Reshaping a Helical Minibinder Against Protein C10

A phenylalanine on one helix of Protein C10, from Neoptera, marked the middle of the site studied here. Around it lay methionines, leucines and other nonpolar residues, interspersed with arginines and a glutamate. A 92-residue minibinder was modelled against this surface.

The target sequence, which may be one domain of the protein, was: MTGLPIFTPEIAKAVLTDILTALNTPENTQKLTEAKENSGNEMLKMMQFVFPIVVQIEMDVIKNYGFSESREGTVQFVKLLRTLEREDPEVAQLHSQVRSYFLPPVLNSHINCSTEASL

The starting binder was: DEKRIYRRLFRALIRFAMHGDGDARRAARELLDYLGWSDSEIDYLINIFLEFLADFSKEEIRDFLKNVDTQPTDEDLMAFFESMKEKARAAQ

Modelled complex:
């Protein structure tokens, strides 16, 4: 027994949906918009202003699914997600939406352009 | 001279973030200790770089670094690390 939480694609989708819901509250949307405006496309500023907001929201959600209330728990969560998204396109799509809150506008534009091309 | 320490620190942290270089992580810790950072402040900063690595694919990290490949001034680096130190204290 490794002691790792059971993490199925169904659980991953539920967690990612909860994270997206939290990211989209008016309070968090305002915080993130201000942080992104302060940061632009500068890695140093994104690490100062954007990253801590998103990581805290992720920590608050994933603690309810058996992950530790720590940055180490967040890292483990993301590693498990990357394994699952190889196998499940819906997990990959939801995780991509969460990552768009971290990514600079240039990377977000790339993601949005592929959506228009046609499924 | 003192500003050069921040640039060495930045390079070590970037090497760690991109390659998982354990020697780079150790060098970064030594430089932060020299600069008077506490163990908890050092751990906070290192974990931010680990979260950066974990939250992005290798391709996303490469593209992100290309888009921010403006040369930060020594003043930018000093301000960045001082801001991160203050955030580390607030997280305690």
């Amino acid at each position: 027994m490794t002691g790792l939480p059971i993490f199925t694609p169904e659980i991953a989708k539920a967690v990612l949906t909860d994270i997206l819901t939290a990211l989209n509250t008016p309070e968090n949307t305002q915080k993130l918009t201000e942080a992104k405006e302060n940061s632009g496309n500068e890695m140093l500023k994104m690490m100062q202003f954007v990253f801590p907001i998103v990581v805290q929201i992720e920590m608050d959600v994933i603690k309810n699914y058996g992950f530790s209330e720590s940055r180490e728990g967040t890292v483990q969560f993301v590693k498990l997600l990357r394994t699952l998204e190889r196998e499940d396109p819906e997990v990959a799509q939801l995780h991509s939406q969460v990552r768009s809150y971290f990514l600079p506008p240039v990377l977000n534009s790339h993601i949005n352009c592929s959506t228009e091309a046609s499924l | 001279d003192e500003k050069r320490i921040y640039r060495r620190l930045f390079r070590a942290l970037i090497r760690f973030a991109m390659h998982g270089d354990g020697d780079a992580r150790r060098a970064a810790r030594e430089l932060l200790d020299y600069l008077g950072w506490s163990d908890s402040e050092i751990d906070y900063l290192i974990n931010i770089f680990l979260e950066f690595l974990a939250d992005f694919s290798k391709e996303e990290i490469r593209d992100f670094l290309k888009n921010v490949d403006t040369q930060p001034t020594d003043e930018d680096l000093m301000a960045f690390f001082e801001s991160m130190k203050e955030k580390a204290r607030a997280a305690q």

In the starting model, Glu51 and Phe52 in the binder's third helix rested on that central residue, target Phe51. The binder's first, fourth and fifth helices gathered around target Met43 and Leu44, and the loop after the third helix reached target Phe102 and Leu103. Each variant was made from the template, meaning the best design up to that point. All structures and changes in binding came from computation, not experiment.

The first variant, L50E, was predicted to be harmless but brought no gain. Leu50, in the binder's third helix, had no consistent partner on the target, and the glutamate only grazed target Val75. The position seemed peripheral enough to accept a charge. The template was left as it was.

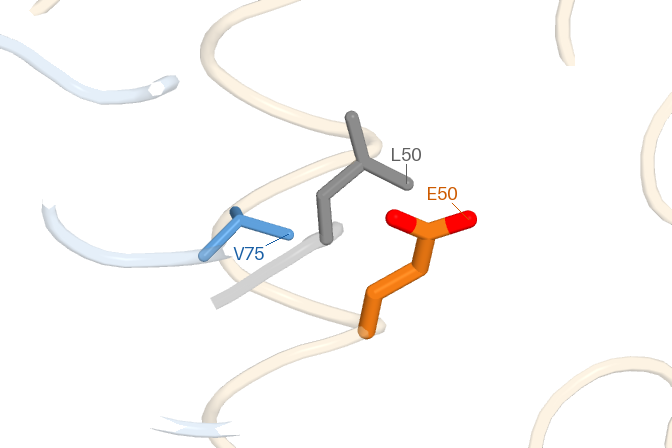
L50E is shown beside target Val75, with the old side chain in gray, the new one in orange and the target in blue. These views use one predicted model apiece and draw its polar contacts as dashes; the description keeps to bonds found in a majority of the models.

A variant combining E51L, V68L and D76N came out behind in the prediction. Binder Glu51 had lain against target Phe51 and Val55 and formed a salt bridge with Arg71. In the binder's fourth helix Val68 had touched target Met43, and in the fifth Asp76 had brushed target Leu44. The variant could not be placed reliably on the target, so its contacts offered no explanation, and no single mutation could be blamed.

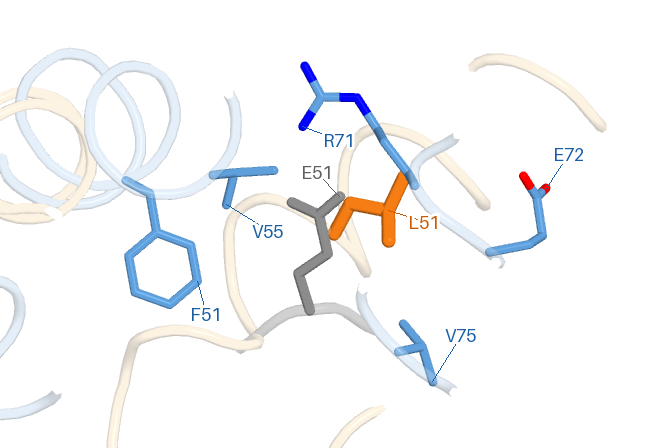
E51L is shown with the variant laid onto the earlier design's pose, near target Phe51, Val55, Arg71, Glu72 and Val75.

With F80L, predicted affinity decreased. Phe80, in the binder's fifth helix, had spread its ring across target Leu44, Met47 and Gln48. Leucine is also hydrophobic, but it is smaller and lacks a flat face, so it may have been unable to cover this patch. The model gave no dependable pose with which to check that idea.

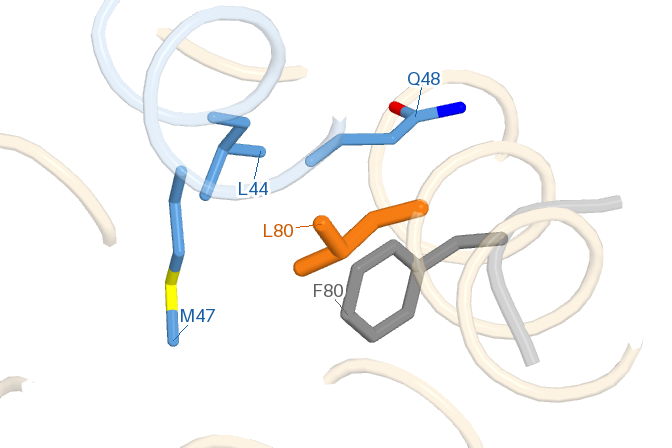
F80L is shown with target Leu44, Met47 and Gln48.

D55H came out far ahead in the prediction. Asp55, in the binder's third helix, had touched target Phe102 and made a backbone hydrogen bond with Arg82, but it had also held a negative charge close to target Glu58. Histidine instead formed hydrogen bonds with target Glu58 and His95, made a backbone hydrogen bond with Arg99, and settled among Phe51, Val78 and Phe102. Nearby, binder Phe52 and Ala54 gained contacts with target Phe102 and Val78, respectively. The likely explanation was that one mutation had both relieved a repulsion and filled a partly polar pocket with a ring able to form hydrogen bonds. This variant became the template.

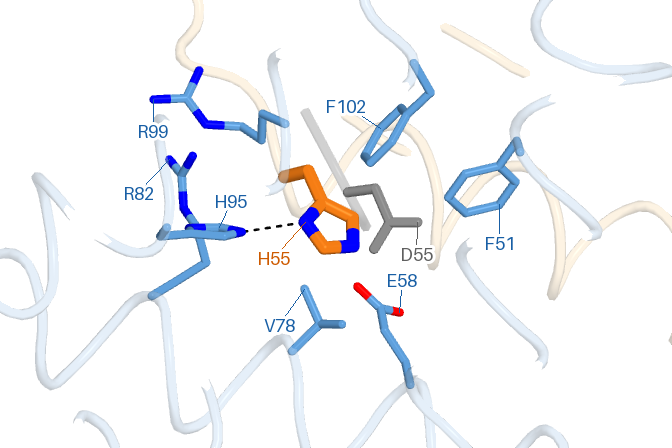
D55H is shown among target Phe51, Glu58, Val78, Arg82, His95, Arg99 and Phe102.

F52K was predicted to be very harmful. Binder Phe52 had been surrounded by target Met43, Met47, Phe51 and Phe102. The lysine still reached target Met47 and Phe51 and picked up Pro52, but it lost Met43 and Phe102. A thin, flexible chain probably filled this hollow poorly, and its charged tip would have found little compensation among nonpolar neighbours.

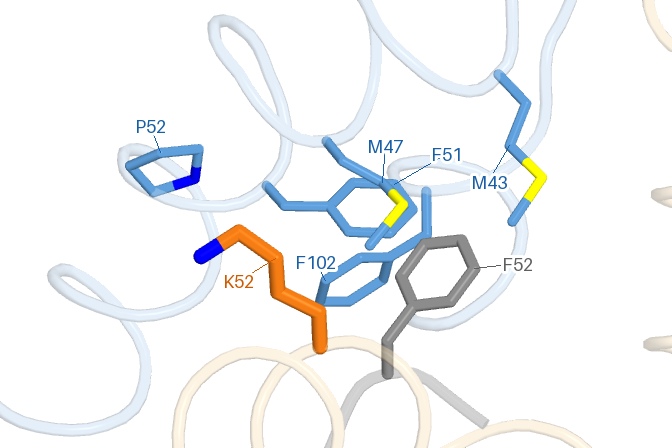
F52K is shown with target Met43, Met47, Phe51, Pro52 and Phe102.

F56Y lowered the predicted affinity. Phe56, in the loop after the binder's third helix, had leaned on target Arg99, Phe102 and Leu103. Tyrosine kept the hydrophobic partners but no longer met the arginine. Since the two side chains differ only by a hydroxyl, the result suggested that extra length or polarity at the tip of the ring was unwelcome.

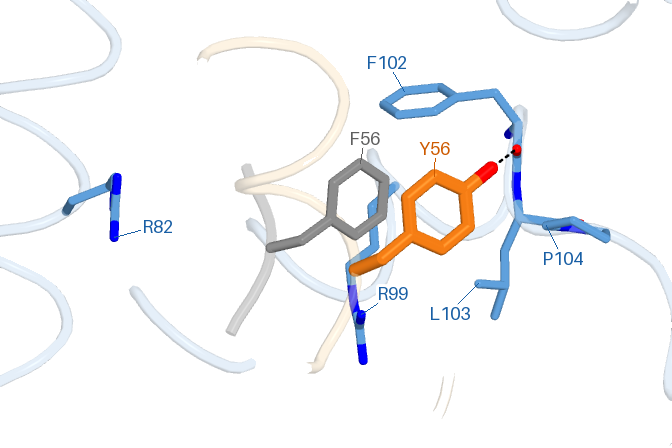
F56Y is shown with target Arg82, Arg99, Phe102, Leu103 and Pro104.

The F80H variant fell behind the template in the prediction. Where binder Phe80 had spanned target Leu44, Met47 and Gln48, histidine reached only Leu44, and nearby binder Ser83 also stopped resting against Gln48. Taken with F80L, this implied that the patch called for a side chain both broad and nonpolar.

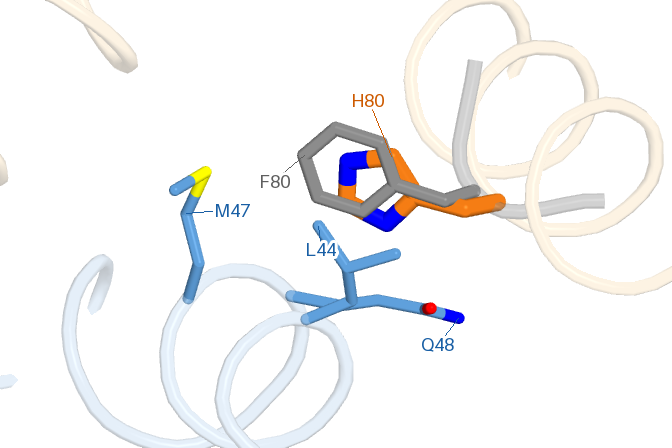
F80H is shown beside target Leu44, Met47 and Gln48.

F56L left predicted affinity about the same. In the binder's loop, leucine retained the contacts with target Phe102 and Leu103, gave up the one with Arg99, and gained a backbone hydrogen bond with Arg82. An aromatic ring was evidently dispensable here, but with no clear advantage the variant was not adopted.

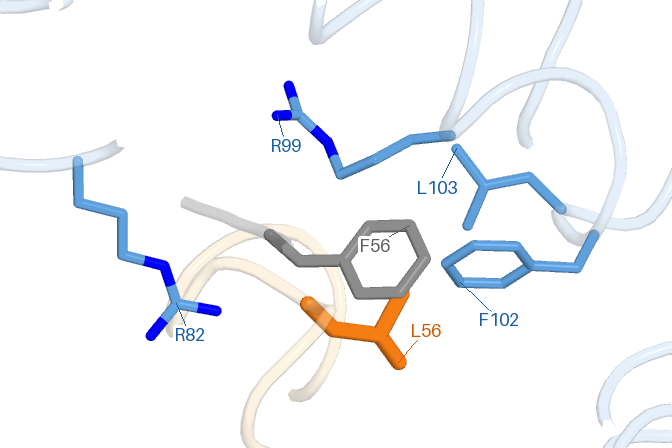
F56L is shown with target Arg82, Arg99, Phe102 and Leu103.

When F56L was paired with K87Q, predicted affinity increased greatly. Binder Leu56 again touched target Leu103 and made the backbone hydrogen bond with Arg82. In the binder's fifth helix, Lys87 had simply lain against target Gln48 in the template, whereas glutamine formed a hydrogen bond to that residue's backbone. Because F56L alone had been neutral, the comparison pointed to K87Q, perhaps because an uncharged amide suited this spot. The glutamine was never tried alone, however, and may have depended on the leucine, and the modest contact changes did not fully explain so large a gain. Both mutations entered the template.

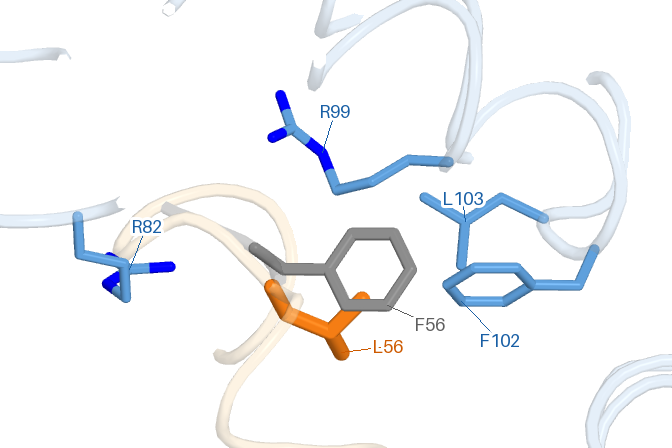
F56L, here made together with K87Q, is shown near target Arg82, Arg99, Phe102 and Leu103.

F64Y was predicted to be harmful. Phe64, in the binder's fourth helix, had contacted target Met43 and Met47, and tyrosine kept only Met43. Elsewhere, the backbone hydrogen bond between binder Leu56 and target Arg82 disappeared. In this template the new hydroxyl found no hydrogen-bonding partner on the target, which may have made it costly to accommodate.

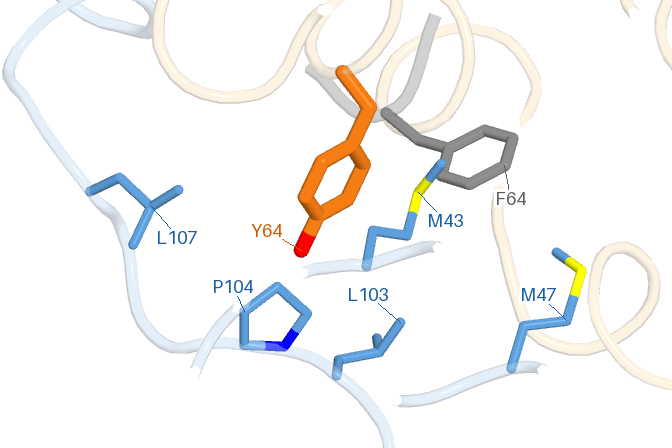
F64Y is shown with target Met43, Met47, Leu103, Pro104 and Leu107.

L56W brought a large decrease in predicted affinity. For all its bulk, the tryptophan touched only target Leu103, as leucine had, and the backbone hydrogen bond with target Arg82 was lost. Binder Phe52, His55 and Glu60 also lost packing against target Leu103, Glu58 and Arg99, respectively. Together with F56Y, this suggested that side chains larger than phenylalanine disturbed the seating of the loop.

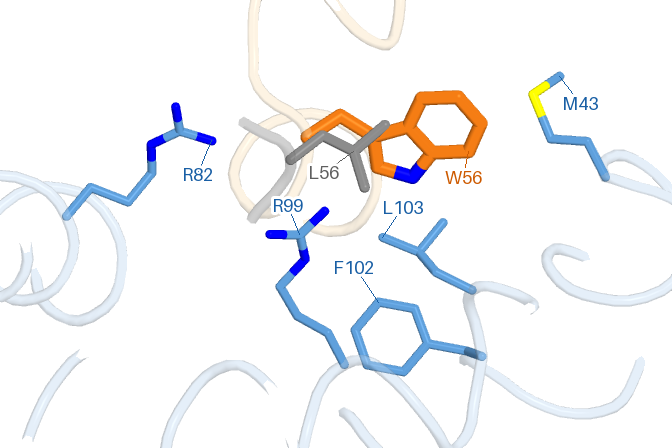
L56W is shown with target Met43, Arg82, Arg99, Phe102 and Leu103.

The variant carrying F49E and S83P came out far behind in the prediction. Binder Phe49, in the third helix, had rested on target Met47, and binder Ser83 had formed a hydrogen bond with target Gln48. No trustworthy pose emerged for the variant. Either mutation could have been responsible, since glutamate put a charge at a hydrophobic contact, and proline, lacking a backbone amide hydrogen, tends to break helices.

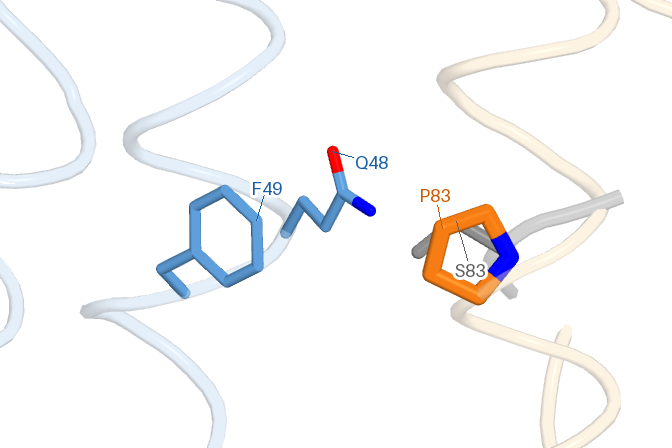
S83P is shown beside target Gln48 and Phe49.

E51M was predicted to be helpful. Binder Glu51 had touched target Phe51 and Val75 and formed a salt bridge with Arg71. Methionine gave up the salt bridge and the Val75 contact, but stayed against target Phe51 and Arg71 and extended to Val55, Met59 and Thr74. Despite the nearby arginine, this pocket was largely nonpolar, and filling it with a flexible hydrophobic chain was apparently worth more than the ion pair. The mutation was carried forward.

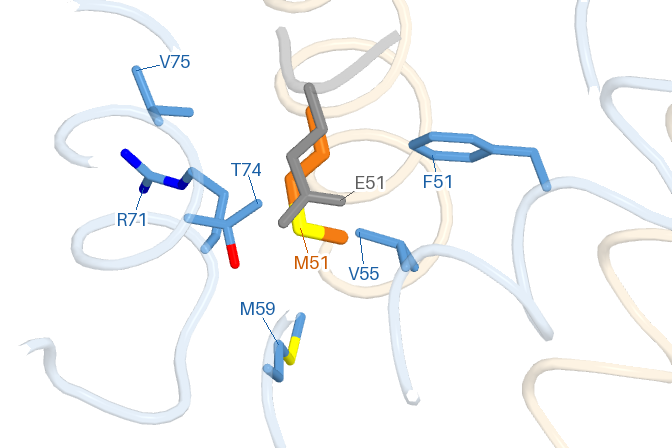
E51M is shown among target Phe51, Val55, Met59, Arg71, Thr74 and Val75.

With F52Y and F80K together, predicted affinity dropped sharply. Binder Tyr52 remained against target Phe51 and Phe102 but exchanged Met47 for Met43. Binder Lys80 abandoned target Leu44, Met47 and Gln48 for Glu42. The whole binder shifted, and its Met51 and His55 both lost contact with target Phe51. Adding polarity at two hydrophobic anchors probably unseated it, although the share of each mutation could not be separated.

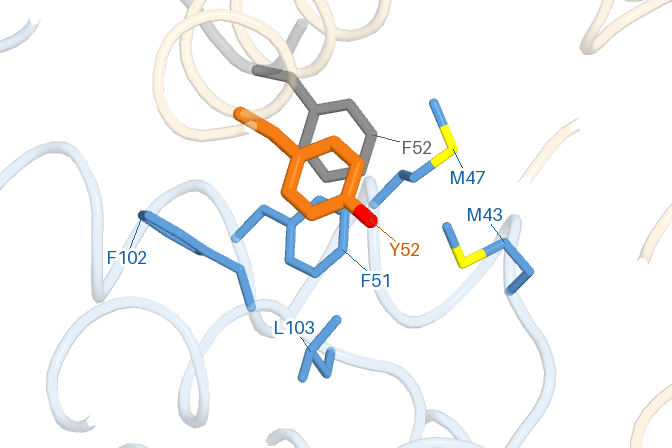
F52Y is shown with target Met43, Met47, Phe51, Phe102 and Leu103.

The combination of F64Y, N67R and S83G came out ahead in the prediction. Binder Tyr64 kept the phenylalanine's contact with target Met43, added a hydrogen bond to its backbone, and reached target Leu107. One turn along the binder's fourth helix, Arg67 touched target Met43 as the asparagine had, and its longer chain also reached Val106. Binder Gly83 lost the serine's hydrogen bond with target Gln48, while binder Gln87 gained one to that residue. F64Y alone had been unfavorable in an earlier template, so the new surroundings may have allowed its hydroxyl to find a partner. No one mutation could be credited, and all three passed into the template.

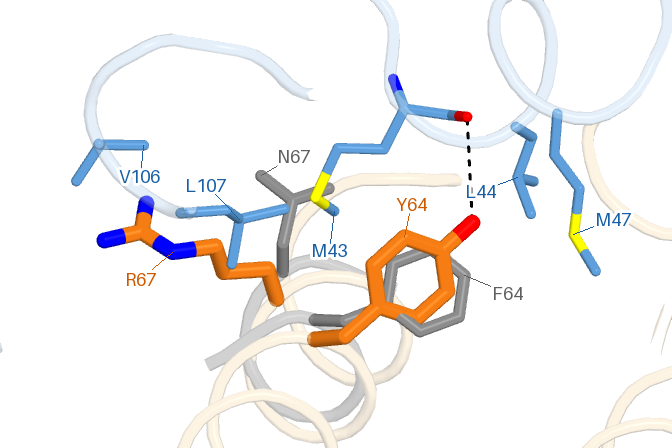
F64Y and N67R are shown with target Met43, Leu44, Met47, Val106 and Leu107.

I5L made no appreciable difference to the prediction. At this position in the binder's first helix, neither isoleucine nor its isomer leucine made lasting contact with the target. The template kept Ile5.

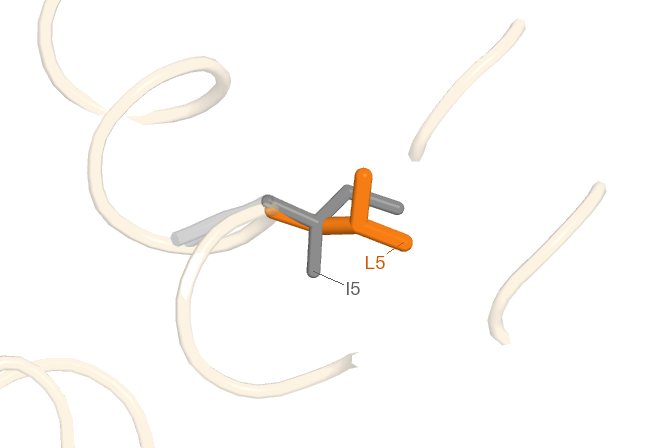
I5L is shown with no target residue close enough to be drawn.

R62A was predicted to be harmless, though no better than the template. Arg62 belonged to the binder's fourth helix but did not engage the target, and neither did alanine. Removing a charge away from the interface seemed to matter little, and the mutation was not kept.

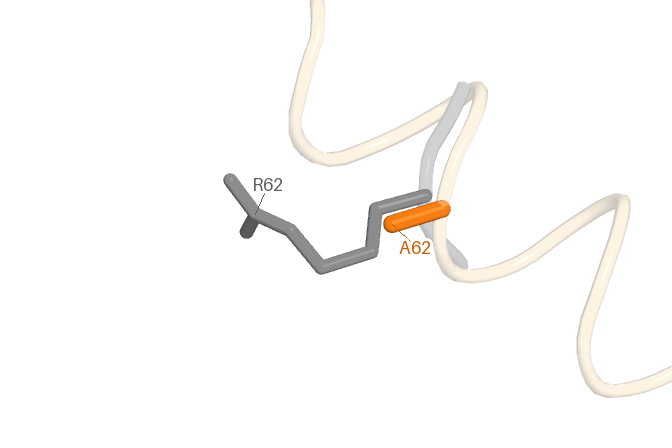
R62A is shown without target residues, none being near enough to draw.

The E59D variant came out level with the template in the prediction. Shortening this acidic side chain in the binder's fourth helix preserved its charge, and neither version held a stable contact with the target. Binder Glu59 was retained.

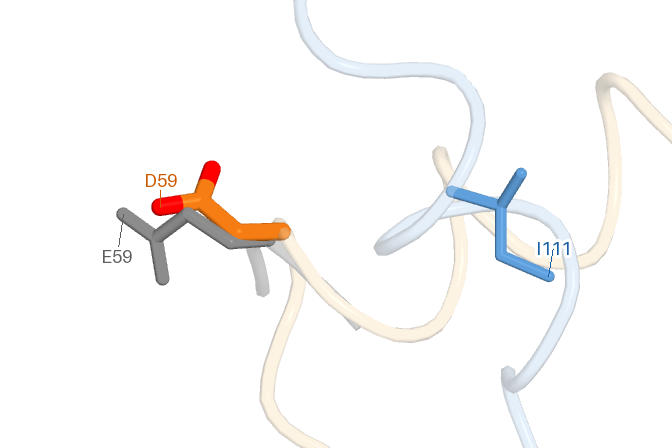
E59D is shown with target Ile111.

After I48L, predicted affinity was essentially unchanged. Ile48, in the binder's third helix, had touched target Met47 and Pro52, whereas leucine touched target Phe51 and Pro52. One hydrophobic contact appeared to have been traded for another of similar value, and the template stood.

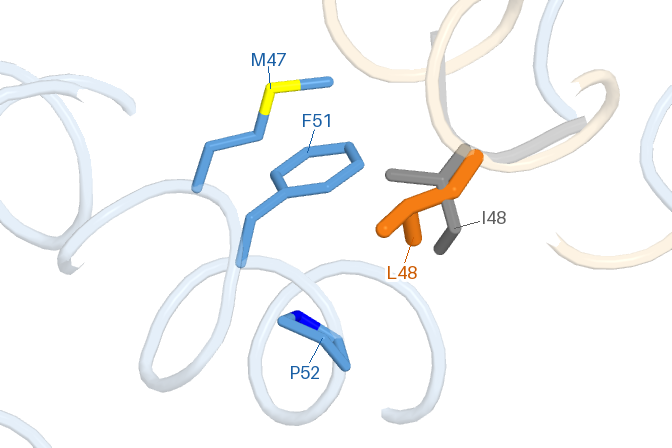
I48L is shown with target Met47, Phe51 and Pro52.

The best design overall therefore carried E51M, D55H, F56L, F64Y, N67R, S83G and K87Q. It came out far ahead of the starting binder in the prediction, and its interface was modelled with confidence.

Its sequence was: DEKRIYRRLFRALIRFAMHGDGDARRAARELLDYLGWSDSEIDYLINIFLMFLAHLSKEEIRDYLKRVDTQPTDEDLMAFFEGMKEQARAAQ

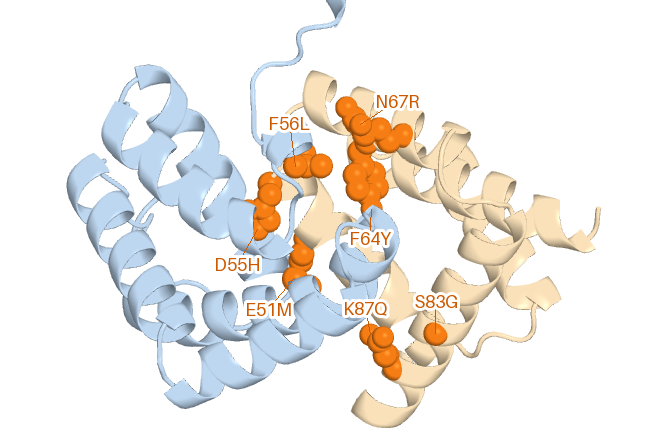
The whole final complex is shown with the target in pale blue, the binder in pale orange and the side chains that differ from the start as orange spheres.

Against this target, the predictions favored a binder whose third helix enclosed target Phe51 with three kinds of side chain. Methionine at binder position 51 filled the nonpolar pocket toward target Val55 and Met59. Phenylalanine at position 52 lay between target Met47 and Phe102. Histidine at position 55 combined ring packing with hydrogen bonds to target Glu58 and His95. A further anchor, phenylalanine at binder position 80, covered target Leu44, Met47 and Gln48.

Around this core, the predictions favored a moderately sized hydrophobic residue at binder position 56 against target Leu103, with leucine there accompanied by glutamine at position 87 bonding to target Gln48. Tyrosine at binder position 64 and arginine at 67 extended the interface from target Met43 to Val106 and Leu107, but were supported only as a set with glycine at 83. The changes to avoid in the binder, according to the predictions, were an acid next to target Glu58, a charge at position 52, a smaller or more polar residue at 80, anything larger than phenylalanine at 56, and an acid at 49 combined with proline at 83.